Fitting a nanobody to a helical site on a MerR family regulator

This site poses a mixed chemical problem. On the helices of the target, a MerR family transcriptional regulator from the Terrabacteria group, aromatic rings sit beside acidic side chains. Burying the rings is generally favorable, but burying an acid costs energy unless something replaces its hydrogen bonds to water.

Target sequence: MPVNITTIAKEFAITEEELIRKSLRAFLLEQLHLFDAERKARCAKFSVKDLWEMEQLFVEGKVEEEEMLEDFQTVDYLTARVKRVETMLEEV

Starting nanobody: EVQLVESGGRLVRTGGSLRLSCAASGFTSSINTMGWFRQAPGKEREVVAAIRVGSGTTWHADFVKGRFTISRDNAKNTVYLQMNSLKPEDTAVYYCAAGTSLFIAVRRFYRYWGQGTQVTVSS

Predicted structure:
């Protein structure tokens, strides 16, 4: 018999609705951790923790804009993605 | 031509709340940030809060964190500053500004400025 929503729900004695909800949450949590890990890795390249600290490196003259701009844009995007996934988790 | 018009500044009592609005027109694709600055008498203009137009990420200065909130409406042509738990130290002219850089705390990158709105917080 194929493994599907019906067979898994029966095996674990939960409703199909609850299985779907738990699966969506698990997926969103995985995405959250992935985006946040990449955000942190990009920040760590410059020994900073977030966009604000990255900006301070430019303000303090420690990096030139073109040296950091691509990573800054990526960290900005990932910061927004983390927030969006957090919002979706509240709605599941 | 980008034009910014602030409104909502008035006299309020300590502990009060106020919402400032900034209507933007003539917005171009080169505008990447919008922010609120303030200037008290005898002091330099300082950034209070900012928002990045594309991503929606926000930043708030430590001296207003937890009390002020910057937001942008669904049409994304109006920026707000919700000001709660106001203190006499918040008395200043508040300016809306728009910039072409993603860097939100660098005043020189804000090319467009409103004329300001007075906020006065009485004891």
């Amino acid at each position: 018999m194929p493994v599907n929503i019906t067979t898994i729900a029966k095996e674990f004695a939960i409703t199909e609705e609850e299985l779907i909800r738990k699966s969506l949450r698990a997926f969103l949590l995985e995405q959250l951790h992935l985006f946040d890990a990449e955000r942190k890795a990009r920040c760590a390249k410059f020994s900073v923790k977030d966009l604000w600290e990255m900006e301070q490196l430019f303000v303090e003259g420690k990096v030139e804009e073109e040296e950091m701009l691509e990573d800054f844009q990526t960290v900005d995007y990932l910061t927004a993605r983390v927030k969006r996934v957090e919002t979706m988790l509240e709605e599941v | 031509e980008v034009q910014l018009v602030e409104s909502g500044g008035r006299l309020v009592r300590t502990g009060g709340s106020l919402r400032l609005s900034c209507a933007a027109s003539g917005f171009t694709s080169s505008i990447n940030t919008m922010g609120w600055f303030r200037q008290a008498p005898g002091k330099e203009r300082e950034v209070v809060a900012a928002i990045r137009v594309g991503s929606g990420t926000t930043w708030h200065a430590d001296f207003v964190k937890g009390r002020f909130t910057i937001s942008r409406d669904n049409a994304k042509n109006t920026v707000y500053l919700q000001m709660n738990s106001l203190k006499p130290e918040d008395t200043a002219v508040y300016y809306c500004a728009a910039g072409t850089s993603l860097f939100i705390a660098v005043r020189r990158f804000y090319r467009y400025w409103g004329q300001g709105t007075q906020v006065t917080v009485s004891s």

All structures and outcomes here are computed predictions, and real binding may differ. Numbering runs sequentially along each chain and follows no antibody scheme. Swaps are always in the binder, mainly in its CDR2 and CDR3 loops, and each candidate is compared with the working design, the best so far.

1. Predicted binding after W59→F and L102→T is greatly reduced. Binder W59 in CDR2 starts against target W52, and binder L102 in CDR3 against target F72. Both swaps remove nonpolar surface, which may loosen the hold on these rings. The candidate cannot be placed reliably on the target, however, and the starting design stays.

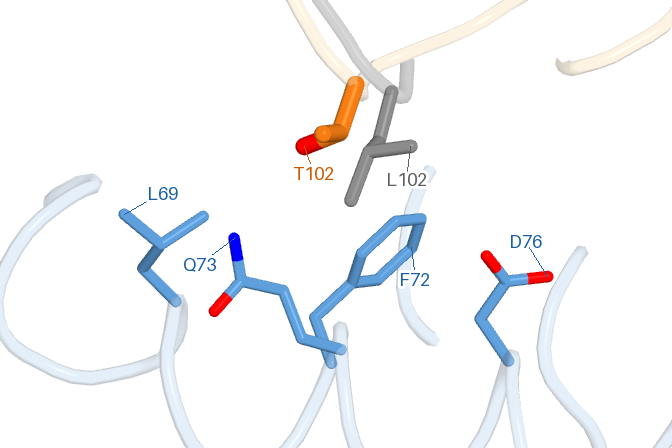
L102→T beside target L69, F72, Q73 and D76, with the old side chain gray, the new one orange and target residues blue. Each close-up shows one of several predicted models, with close polar atoms joined by dashes; the discussion ignores those that don't recur across predictions.

2. The likely effect of T57→N and F103→Y is stronger predicted binding. In CDR2, N57 keeps threonine's hydrogen bond to target D76 and also reaches that residue's backbone. In CDR3, Y103 covers the same target residues as phenylalanine: E55, F58, E65, M68 and F72. Binder R52 also gains contact with target L51, and binder V106 with target F58. The amide's added bonding is a plausible cause, though neither swap is isolated. Both carry forward.

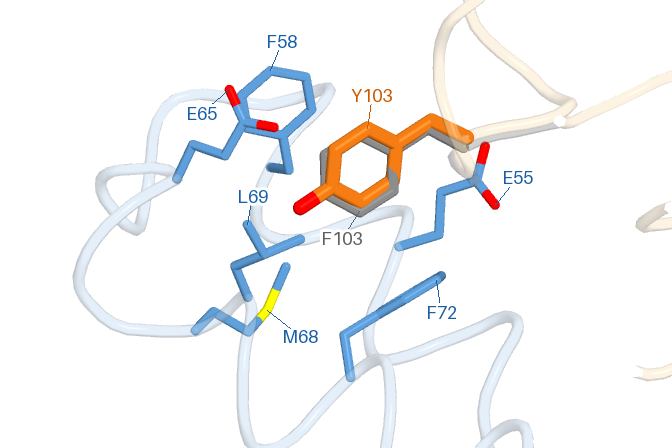
F103→Y among target E55, F58, E65, M68, L69 and F72.

3. In this model, R52→V and L102→H appear to leave the nanobody much worse at binding. Binder R52 in CDR2 forms a salt bridge with target E55 and rests on target L51 and F72, while binder L102 meets target F72 and Q73. Valine has less reach and histidine is more polar, so coverage of that ring may suffer. No dependable complex emerges, and both swaps are dropped.

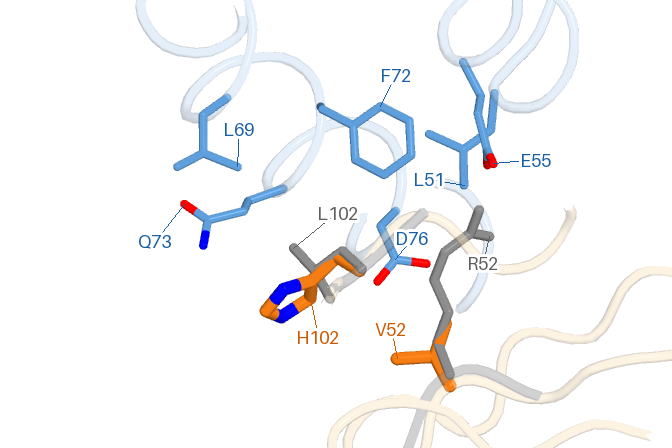
R52→V and L102→H laid onto the earlier design's pose, near target L51, E55, F72 and Q73.

4. Together, R52→I, A105→Q and V106→A are predicted to be strongly unfavorable. Isoleucine cannot keep the salt bridge to target E55. In CDR3, glutamine adds bulk where alanine meets target W52 and E55, and trimming V106 shortens a side chain that touches target F58. Without a trustworthy structure, this candidate alone cannot separate these effects. The working design stands.

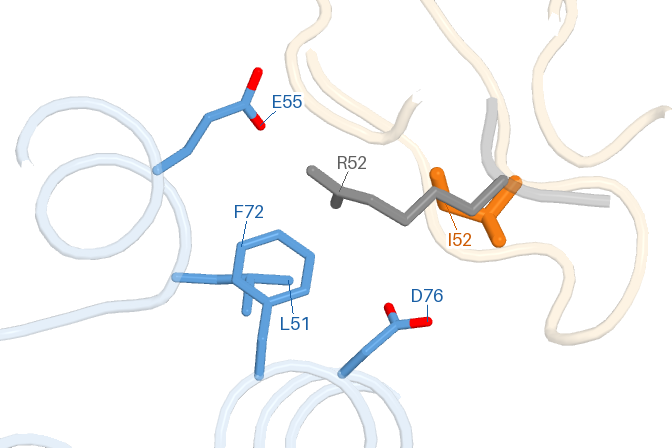
R52→I laid onto the earlier design's pose, near target L51, E55, F72 and D76.

5. Relative to the working design, Y103→W and I104→R are expected to be highly detrimental. Binder Y103 fills a patch including target F58, M68 and F72. Binder I104 lies against target W52 while its backbone bonds to target E55. Tryptophan may be too bulky, or arginine poorly accommodated, but the model finds no convincing arrangement. Neither is kept.

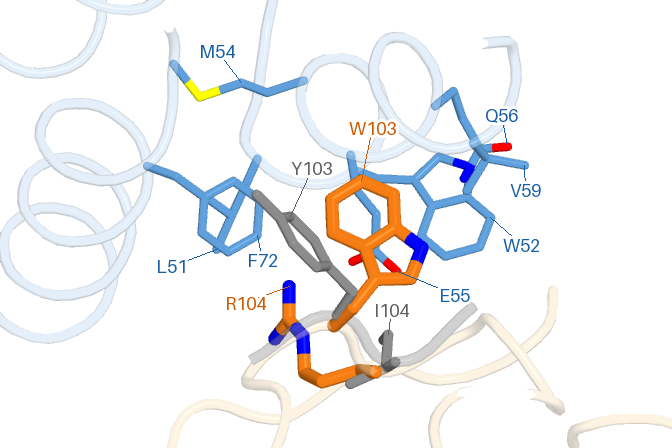
Y103→W and I104→R overlaid on the earlier design's pose, near target W52, E55, Q56 and F72.

6. Modelled binding after R52→I and A105→Q is improved. Binder I52 gives up the salt bridge and settles against target W52 and D76, while binder Q105 keeps its backbone bond to target E55. Target W52 also gains packing from binder N57 and a hydrogen bond from the backbone of binder T58, so closer engagement of this tryptophan may repay the lost charge pair. Both swaps carry forward. Candidate 4 differs only by V106→A, which ties its large loss to that swap in this background.

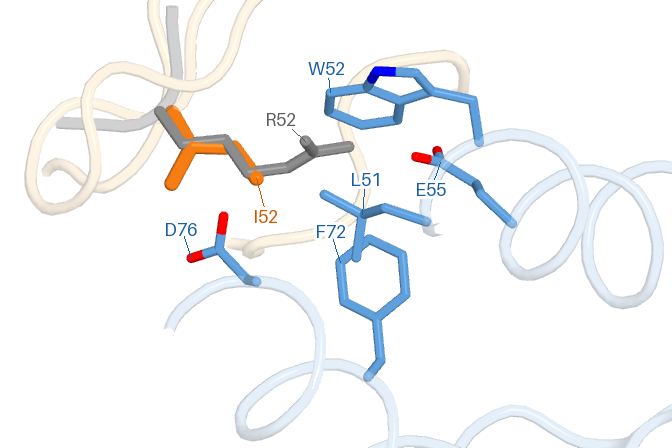
R52→I beside target L51, W52, E55, F72 and D76.

7. The expected effect of N57→K, I104→Y and R108→L is much weaker binding. Lysine cannot reproduce the amide bonding of binder N57 to target D76, and tyrosine enlarges the side chain facing target W52. Binder R108 in CDR3 only grazes target F58, making it a less obvious cause. The candidate's placement is too uncertain to say more, and it is set aside.

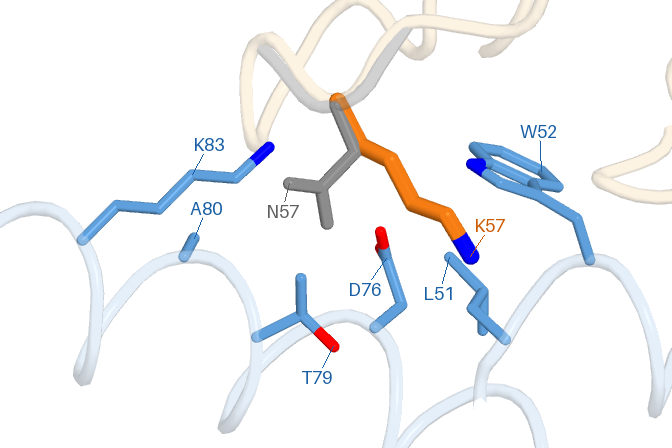
N57→K overlaid on the earlier design's pose, near target W52, D76, T79 and K83.

8. In this model, V53→A and V106→A appear to make binding much worse. Binder V53 in CDR2 has no consistent target contact, whereas binder V106 touches target F58. No reliable complex is predicted. Candidates 4 and 6 make V106→A the natural suspect, although V53 could help shape its loop. Both valines stay.

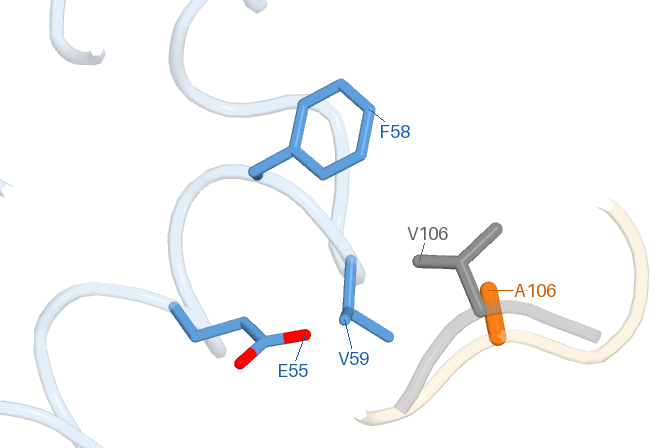
V106→A laid onto the earlier design's pose, near target E55, F58 and V59.

9. The combination of T33→N, T58→A and Y103→L is computed to be favorable. The smaller L103 retains target E55, F58 and F72 but releases target E65, M68 and L69. Binder A58 loses the backbone bond to target W52, and position 33 in CDR1 makes no steady contact either way. Meanwhile, binder I52 reaches target F72, and binder Q105 gains packing with target Q56 and a bond to the backbone of target W52, although binder V106 leaves target F58. The loops may simply seat better. All three swaps enter the working design.

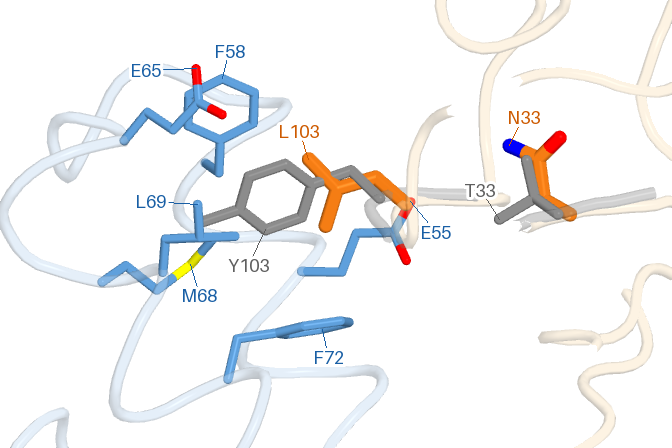
Y103→L and T33→N, shown with target E55, F58, E65, M68, L69 and F72.

10. Against the working design, I52→R, N57→T and A58→T are predicted to be highly detrimental. They restore the original CDR2 and its salt bridge to target E55. However, binder positions 52, 57 and 104 all lose contact with target W52, and the bond to the backbone of target D76 disappears. The charge pair apparently cannot compensate, and the reversions are discarded.

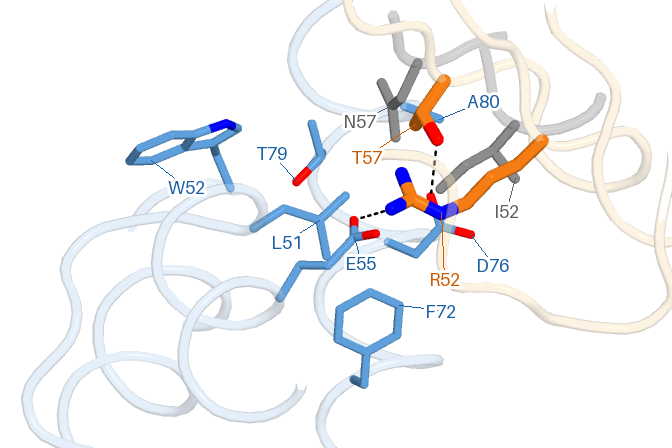
N57→T and I52→R among target L51, W52, E55, F72, D76 and T79.

11. Computed binding after N57→I and F109→H is sharply reduced. Binder I57 still contacts target W52 and T79, adding target A80 and K83, but its hydrocarbon side chain cannot hydrogen-bond to target D76. In CDR3, H109 keeps target F58 and loses target V59. Binder Q105 also disengages from target Q56. Either swap could be responsible, and neither is retained.

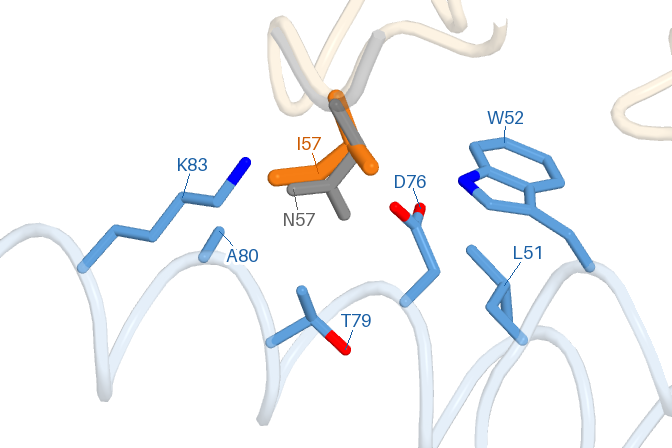
N57→I beside target L51, W52, D76, T79, A80 and K83.

12. The likely effect of W59→Y and L102→I is that predicted binding stays about the same. Binder Y59 still rests against target W52. Binder I102 keeps target Q73 and adds target L69 and F72, while binder N57 gains a bond to target K83. These conservative swaps seem tolerated, but the extra contacts bring no clear benefit, so the working design is unchanged.

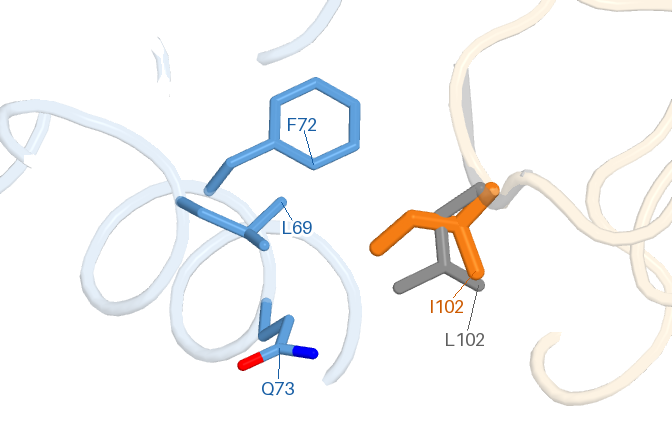
L102→I beside target L69, F72 and Q73.

13. In this model, N57→F, A58→Y and F109→Y appear to leave a much poorer binder. F57 lies against target D50, L51 and W52, without asparagine's bonds to target D76. Binder Y58 finds no stable partner, and binder Y109 loses target V59. The losses echo candidate 11, but binder positions 57 and 109 again change together, so their contributions remain entangled. Nothing carries forward.

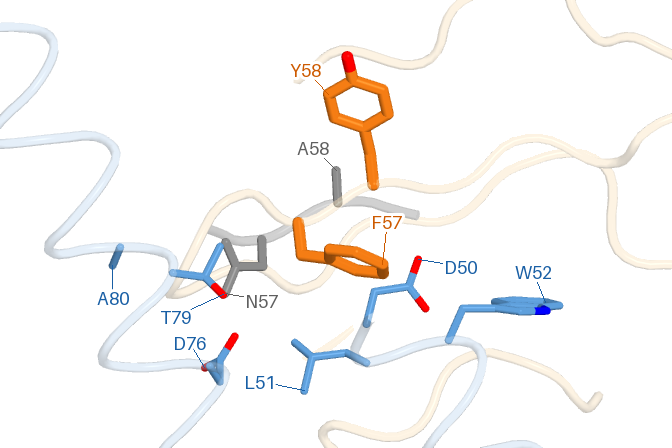
N57→F and A58→Y near target D50, L51, W52, D76, T79 and A80.

14. The pair I52→V and Q105→R is predicted to be unfavorable. Binder R105 preserves glutamine's contacts with target W52, E55 and Q56. The shorter binder V52 touches only target D76, losing target W52 and F72, and binder V106 and F109 lose target V59. Reduced nonpolar packing is a reasonable explanation, though the added charge may also matter. The working design holds.

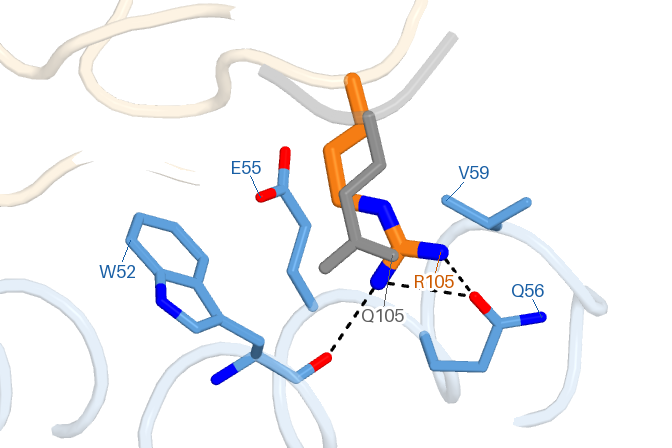
Q105→R beside target W52, E55, Q56 and V59.

15. Relative to the working design, I52→R and L103→F are expected to be detrimental. Binder R52 forms salt bridges with target E55 and D76, and binder F103 extends to target E65 and M68. These gains do not explain the decline. Arginine does lose contact with target W52, and the cost of stripping water from charged groups may offset its salt bridges. Both swaps are dropped.

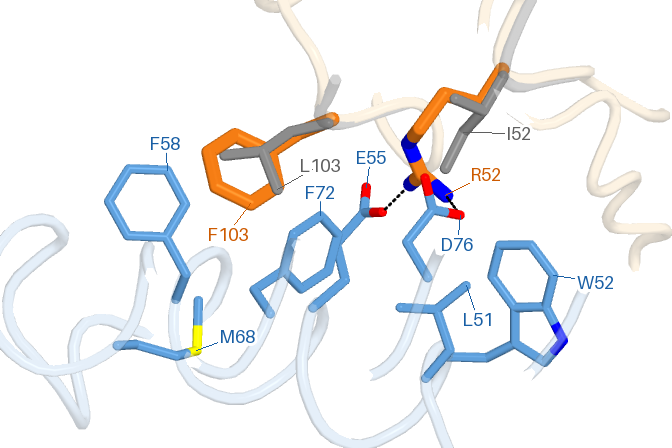
L103→F and I52→R among target W52, E55, F58, M68, F72 and D76.

16. Predicted binding after I52→R, N57→Q and V106→M is greatly reduced. Arginine again trades target W52 for a salt bridge to target E55. Binder Q57 touches target T79 and K83 but loses target W52 and D76, suggesting that one extra methylene misplaces the amide. Binder M106 keeps valine's contact with target V59. This candidate is not adopted.

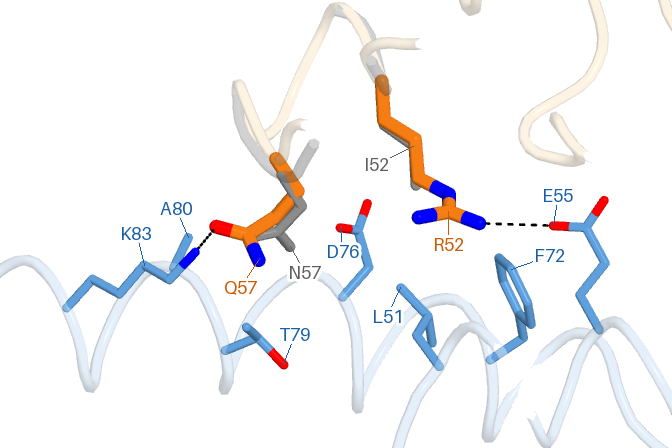
N57→Q and I52→R near target E55, F72, D76, T79 and K83.

The best design overall is candidate 9, carrying T33→N, R52→I, T57→N, T58→A, F103→L and A105→Q. It is predicted to bind far better than the start, with a confidently modelled interface.

Final sequence: EVQLVESGGRLVRTGGSLRLSCAASGFTSSINNMGWFRQAPGKEREVVAAIIVGSGNAWHADFVKGRFTISRDNAKNTVYLQMNSLKPEDTAVYYCAAGTSLLIQVRRFYRYWGQGTQVTVSS

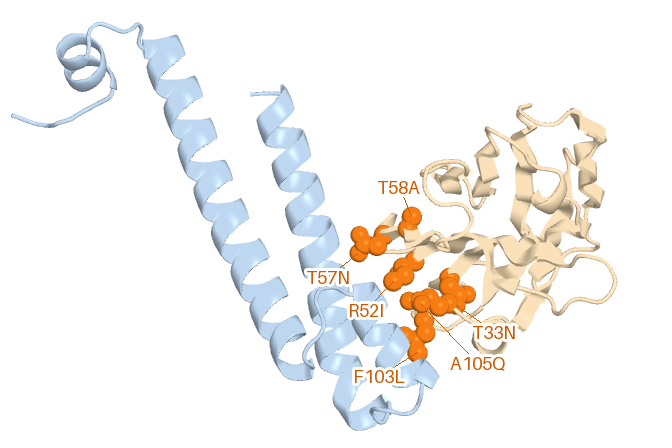
The whole final complex, with the target pale blue, the binder pale orange and side chains that differ from the start as orange spheres.

In CDR2, the predictions favor isoleucine at binder position 52, spanning target W52 and F72, and asparagine at 57, bonding to target D76 alongside binder S55. An aromatic residue at binder position 59 also covers target W52. In CDR3, they favor aliphatic side chains at 102 and 103, backbone bonds from 104 and 105 to target E55, and glutamine at 105 to reach target W52 and Q56. Binder V106 and F109 supply nonpolar cover around target F58 and V59.

The predictions discourage alanine at binder position 106, replacing asparagine at 57, and restoring arginine at 52 merely to pair with the acids. Candidates with larger side chains at 104 or more polar rings at 109 also fare poorly. Most of these preferences are inferred from combined swaps, but together they suggest that this target suits close nonpolar packing and well-placed neutral hydrogen-bonding groups.